The surface covered by this antibody Fv combines helical segments with a loop of charged and hydrophobic residues. It belongs to an OmpR/PhoB-type domain-containing protein from unclassified Candidatus Peregrinibacteria. Every structure and effect described here is computed, not measured.

Target sequence: MIATHQATPKEFLIKNVRAASPPASRVEANTFTVECGHLKIDMLTRRFFVGSNFIFLRNKEFSLITYFVKNIGRVVSRTQILEEVWDRNIFCPTNTVDVHVSSLRRKIKKHLKHDLIKTVHCVGYIFEI

Starting binder: VH: EVQLQESGPSLVKPSQTLSLTCSVTGDSITSETSNWIRKFPGNKLEYMGYISYKGRIYYNPSLESRISITRDTSKNQYYLQLNSVTTEDTATYFCARNTEIGPFVYWGQGTTLTVSS VL: QAVVTQESALTTSPGETVTLTCRSSTGAVGGMIIANWVQEKPDHLFTGLIGGTSKRVPGVPARFSGSLIGDKAALTITGAQTEDEAIYFCALLDDDHWVFGGGTKLTVL

Numbering runs sequentially along each chain, not by an antibody scheme. Binder residues are marked VH or VL, and unmarked residues are the target's. Each variant is built on, and compared with, the template, the best design so far.

Initially, VH K54 and VH R56 pair with the acidic patch of E83, E84 and D87, while VH P103 rests against F91. VL M32 lies across R58, V99 and H100, and VL aspartates 94 to 96 face R58, N59 and K60.

Changing T to D at position 99 of VH and D to L at position 95 of VL is predicted to render the binder far less potent. VH T99 only grazes F91, whereas VL D95 hydrogen-bonds to the backbone of N59 and K60. A leucine side chain cannot do this, a plausible cause, but the edits are not separated and the variant has no reliable pose.

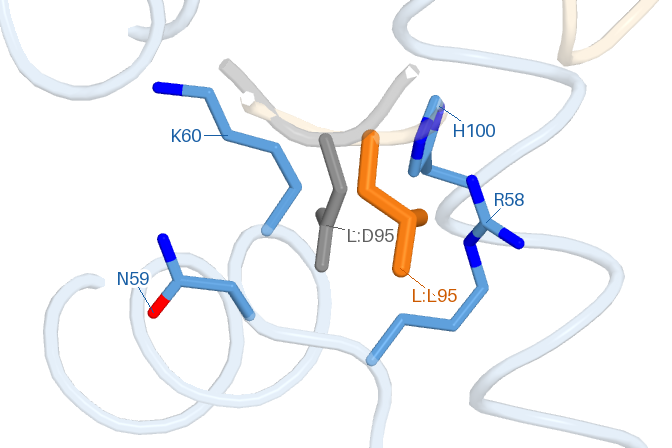
VL D to L at position 95 near R58, N59 and K60, overlaid on the template's pose, with the old side chain gray, the new orange and target residues blue. Each close-up shows one of several predicted models, with close polar atoms joined by dashes; the description keeps to bonds found in a majority of the models.

The bottom line on N to D at position 98 of VH with M to G at position 32 of VL is much poorer predicted binding. In the template, VH N98 contacts F91 and VL M32 covers R58, V99 and H100. The variant cannot be placed confidently, but glycine would presumably leave that patch bare.

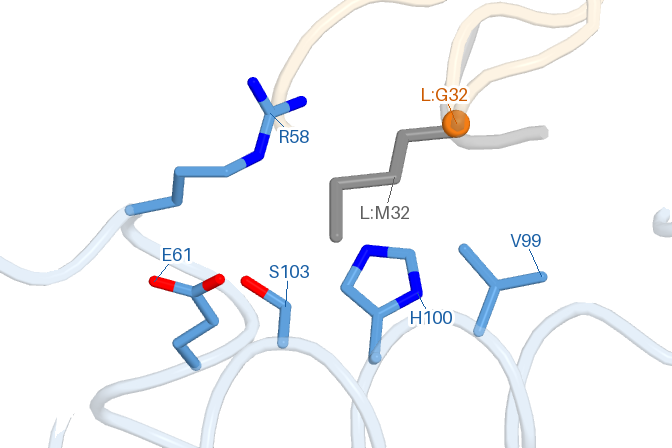
VL M to G at position 32 near R58, V99 and H100, overlaid on the template's pose.

For this binder, E to R at position 100 of VH with V to I at position 29 of VL helps predicted binding. The glutamate only brushes F91, while the arginine lies against R88 despite their like charges. VL position 29 makes no lasting contact either way, although nearby VL G31 gains a backbone hydrogen bond to T96. Neither edit can be credited alone, and both enter the template.

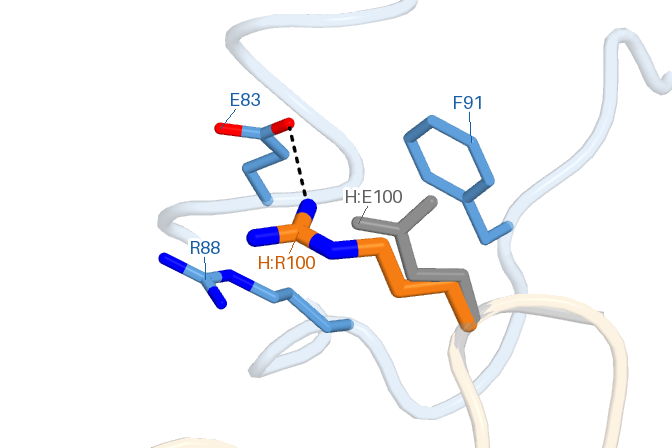
VH E to R at position 100 near E83, R88 and F91, with the old binder overlaid on the new pose.

Once W is changed to Y at position 98 of VL, the modelled interaction is strengthened. Tryptophan has no stable contact and tyrosine only skims F91, so the benefit may be indirect: the binder shifts, bringing VH R100 against I90 and VL D95 into a salt bridge with R58. The edit is kept.

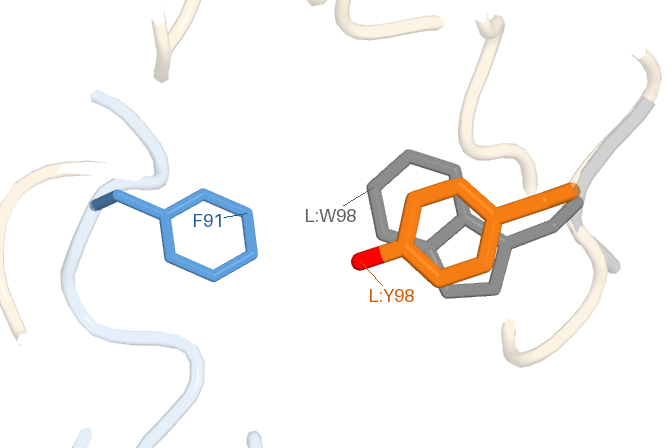
VL W to Y at position 98 beside F91, with the old binder overlaid on the new pose.

The predicted change in binding for G to E at position 31 and G to I at position 52, both in VL, is a decrease. The glutamate meets V99 and the isoleucine covers F91, C92 and P93. However, the backbone hydrogen bonds from VL position 31 to T96 and VH R100 to F91 disappear, suggesting that the added bulk displaces the binder. The template stands.

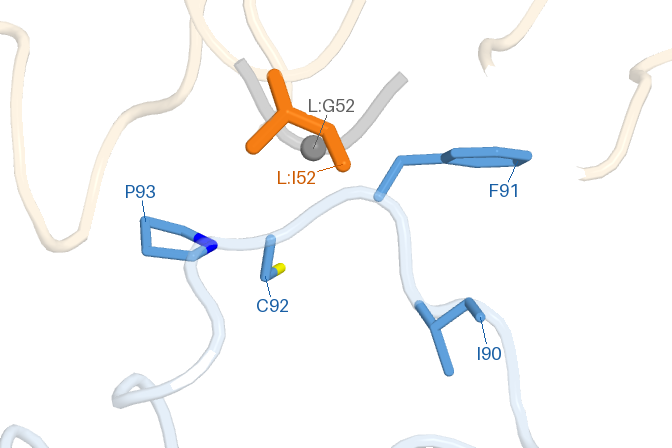
VL G to I at position 52 beside F91, C92 and P93.

For the variant with R to G at position 100 of VH, binding is expected to deteriorate. In the template, this arginine pairs with E83, leans on I90 and shares a backbone hydrogen bond with F91. Glycine retains only a faint contact with F91, so the long side chain probably helps anchor its loop. Arginine stays.

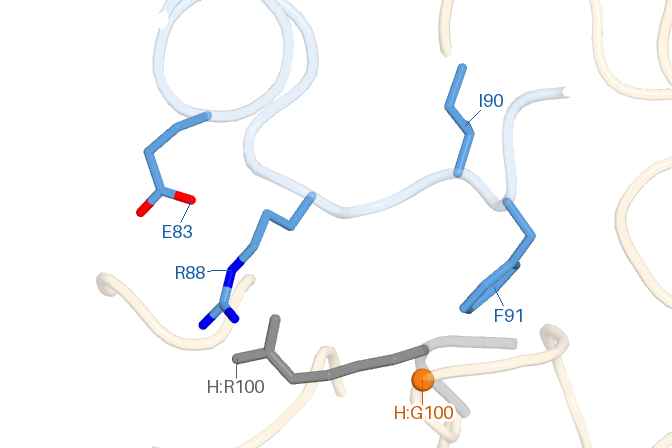
VH R to G at position 100 near E83, I90 and F91.

Changing G to A at position 31 and Y to M at position 98, both in VL, leaves predicted potency about equal. Alanine preserves the bond to T96 and adds packing against N95 and V99, while methionine gives up the light touch on F91. VH R100 also loses its bridge to E83. Gains and losses may cancel, and neither edit is kept.

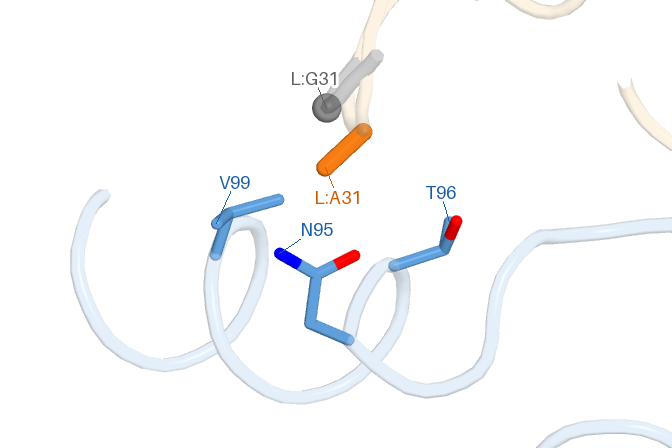
VL G to A at position 31 beside N95, T96 and V99.

The net result of D to L at position 94 and Y to A at position 98, both in VL, is much poorer predicted binding. Leucine still reaches R58 but cannot replace the aspartate's salt bridge, and alanine loses touch with F91. VH R100 also lets go of E83, I90 and F91. Either edit could be responsible, and both are dropped.

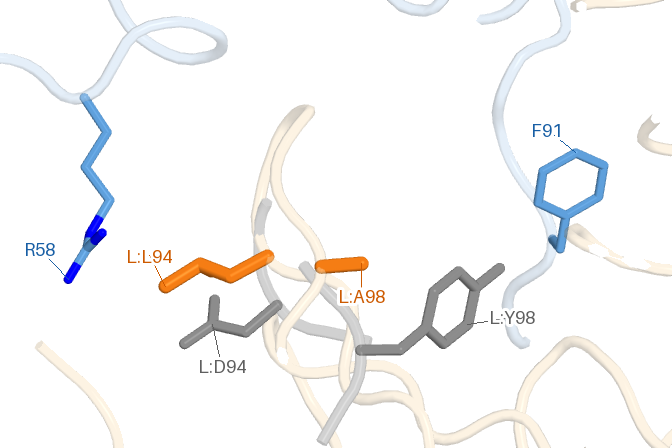
VL D to L at position 94 and Y to A at position 98, with R58 and F91.

In this binder, K to Y at position 54 of VH with M to Q at position 32 of VL greatly hinders modelled binding. Tyrosine trades salt bridges with E84 and D87 for a hydrogen bond and packing at D87. Glutamine hydrogen-bonds to R58, E61 and S103 but leaves V99. The new polar contacts apparently fail to repay these losses, and the template is unchanged.

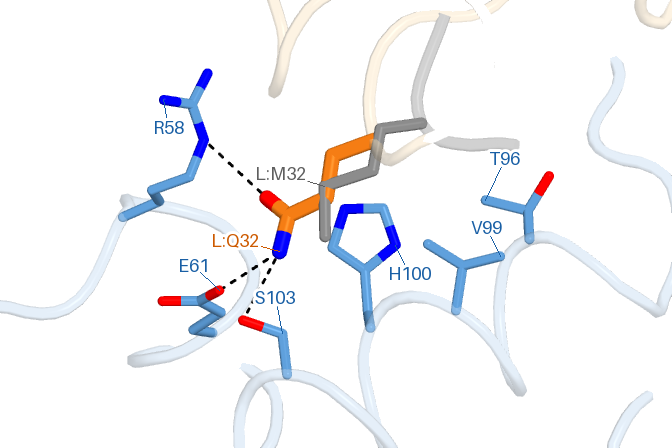
VL M to Q at position 32 among R58, E61, V99, H100 and S103.

Once T is changed to N at position 53 of VL, the predicted interaction is stronger. Threonine makes no consistent contact, and asparagine just reaches P93. The pose shifts and VH K54 loses its bridge to D87, so the contacts do not readily explain the gain. The edit joins the template.

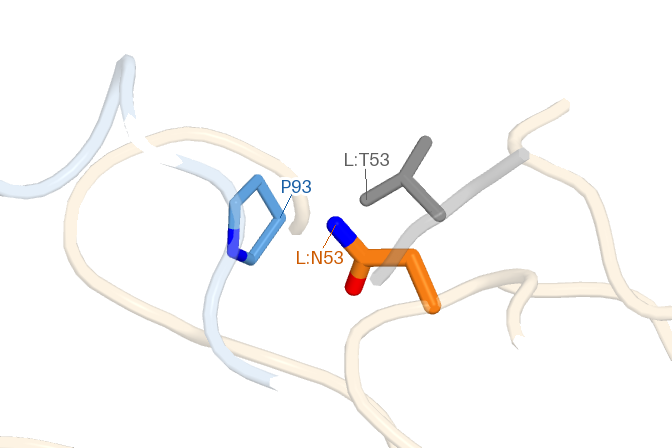
VL T to N at position 53 beside P93.

With N to D at position 98 of VH and D to L at position 96 of VL, computed binding increases. VH position 98 goes from grazing N89 and F91 to a salt bridge with R88, which also gains contacts with VH T33, VH N35 and VH Y47. The leucine packs against N59, giving up a hydrogen bond there and a bridge to K60. Both edits are kept. The same VH edit accompanied a large loss earlier, which now points toward its partner then, glycine at VL position 32, though the template has since changed.

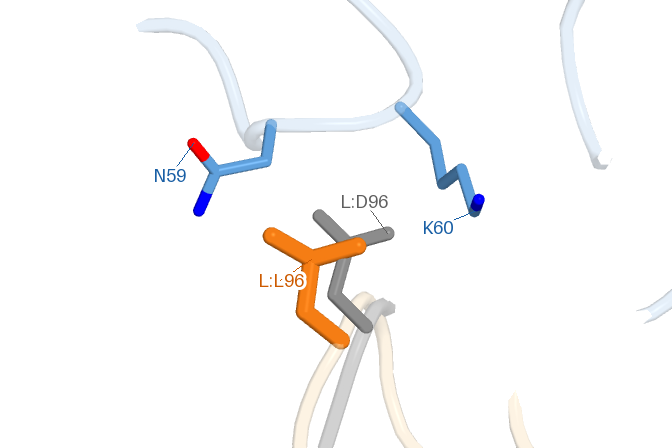
VL D to L at position 96 beside N59 and K60.

For the variant with Y to I at position 50 of VH and G to L at position 30 of VL, binding is expected to deteriorate sharply. Isoleucine loses the tyrosine's packing against R88, and that arginine's contacts with VH T33, VH N35 and VH Y47 vanish too. Leucine exchanges the glycine's backbone bond to N95 for a glancing contact with V99. Either loss could matter, and neither edit is retained.

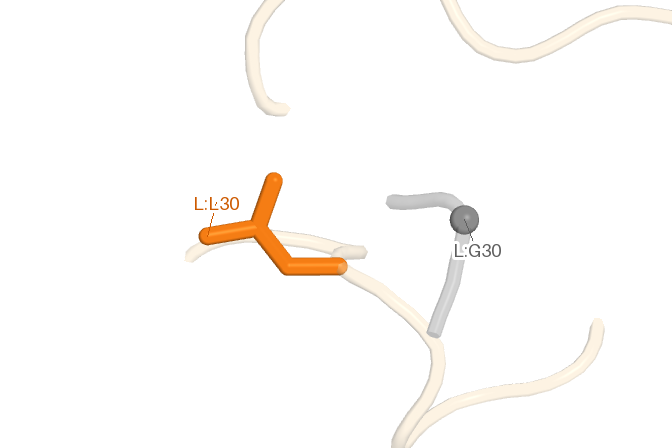
VL G to L at position 30, with no target residue close enough to be drawn.

Changing M to H at position 32 of VL is predicted to make the binder far less potent. Histidine still touches V99 and H100 and adds R58, but the binder shifts and the same VH contacts around R88 come apart. A rigid, polar ring may fit this patch less well than flexible, nonpolar methionine, which stays.

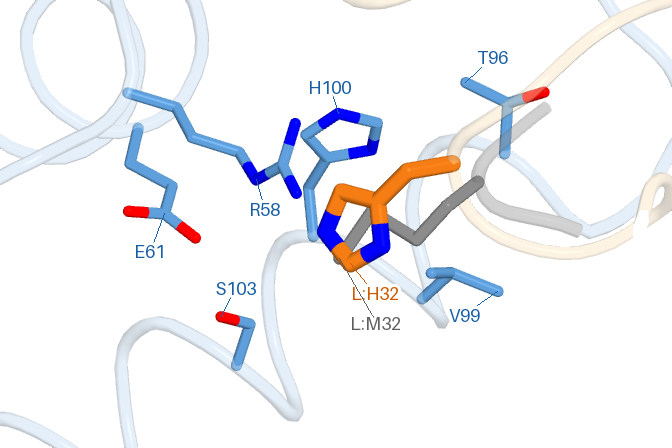
VL M to H at position 32 near R58, V99 and H100.

The verdict on N to M at position 36 of VL is poorer predicted binding. Both side chains scarcely reach F91, but VL K55 loses its hydrogen bond to the F91 backbone, suggesting an indirect effect. The template keeps asparagine.

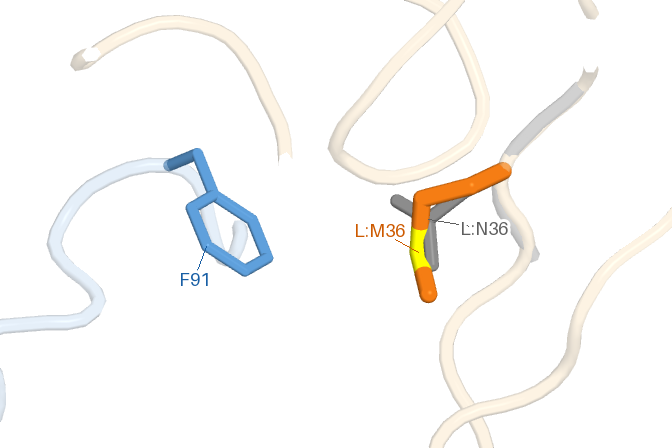
VL N to M at position 36 near F91, with the old binder overlaid on the new pose.

For this binder, I to K at position 101 of VH with L to D at position 96 of VL is roughly neutral for predicted binding. VH position 101 grazes F91 either way, and the restored aspartate swaps packing at N59 for a bridge to K60. This hints, without proof, that VH D98 drove the gain it shared with VL L96. The template stands.

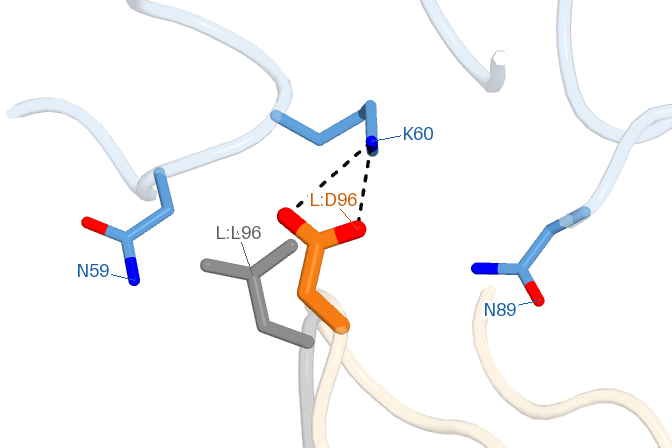
VL L to D at position 96 near N59, K60 and N89.

Once S is changed to D at position 52 of VH and H to N at position 97 of VL, the modelled interaction is strengthened. Unlike the serine, the aspartate packs against R88, although it sits near the like-charged D87. VL position 97 has no stable contact before or after. In the shifted pose, VH Y53 meets D87 and VL L93 meets F91, which may contribute. Both edits are kept, with their shares unresolved.

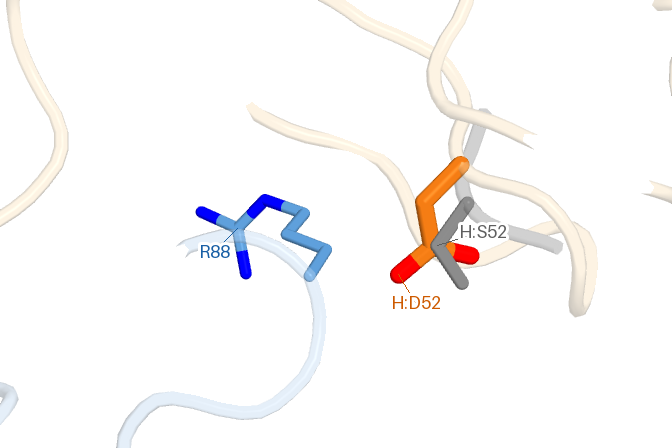
VH S to D at position 52 beside R88.

This variant is the best overall and is predicted to bind far better than the start. It carries D52, D98 and R100 in VH, and I29, N53, L96, N97 and Y98 in VL.

Final binder: VH: EVQLQESGPSLVKPSQTLSLTCSVTGDSITSETSNWIRKFPGNKLEYMGYIDYKGRIYYNPSLESRISITRDTSKNQYYLQLNSVTTEDTATYFCARDTRIGPFVYWGQGTTLTVSS VL: QAVVTQESALTTSPGETVTLTCRSSTGAIGGMIIANWVQEKPDHLFTGLIGGNSKRVPGVPARFSGSLIGDKAALTITGAQTEDEAIYFCALLDDLNYVFGGGTKLTVL

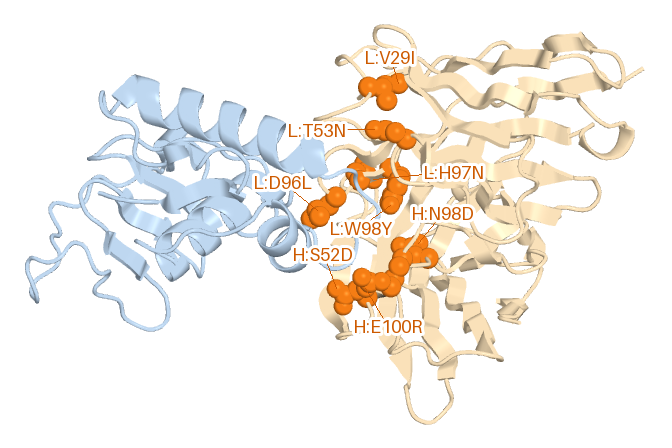
The final complex, with the target pale blue, the binder pale orange and side chains that differ from the start as orange spheres.

The predictions favor a binder that holds both the target's loop and its helical face. On the loop, R88 suits aromatic and acidic neighbours such as VH Y50, VH Y53 and VH D52, while D87 pairs with basic VH R56. The stretch from I90 to P93 takes packing from VH R100, VH P103, VL I34 and VL L93. Tyrosine at VL position 98 and asparagine at VL position 53 help despite little direct contact.

On the helical face, the predictions favor flexible, nonpolar VL M32 over V99 and H100, small residues at VL positions 30 and 31 for backbone bonds to N95 and T96, and aspartates at VL positions 94 and 95 for R58 through K60. VL position 96 appears more tolerant. They argue against replacing VL M32, removing the side chain of VH R100, or adding hydrophobic bulk at the expense of backbone hydrogen bonds or the salt bridge to R58.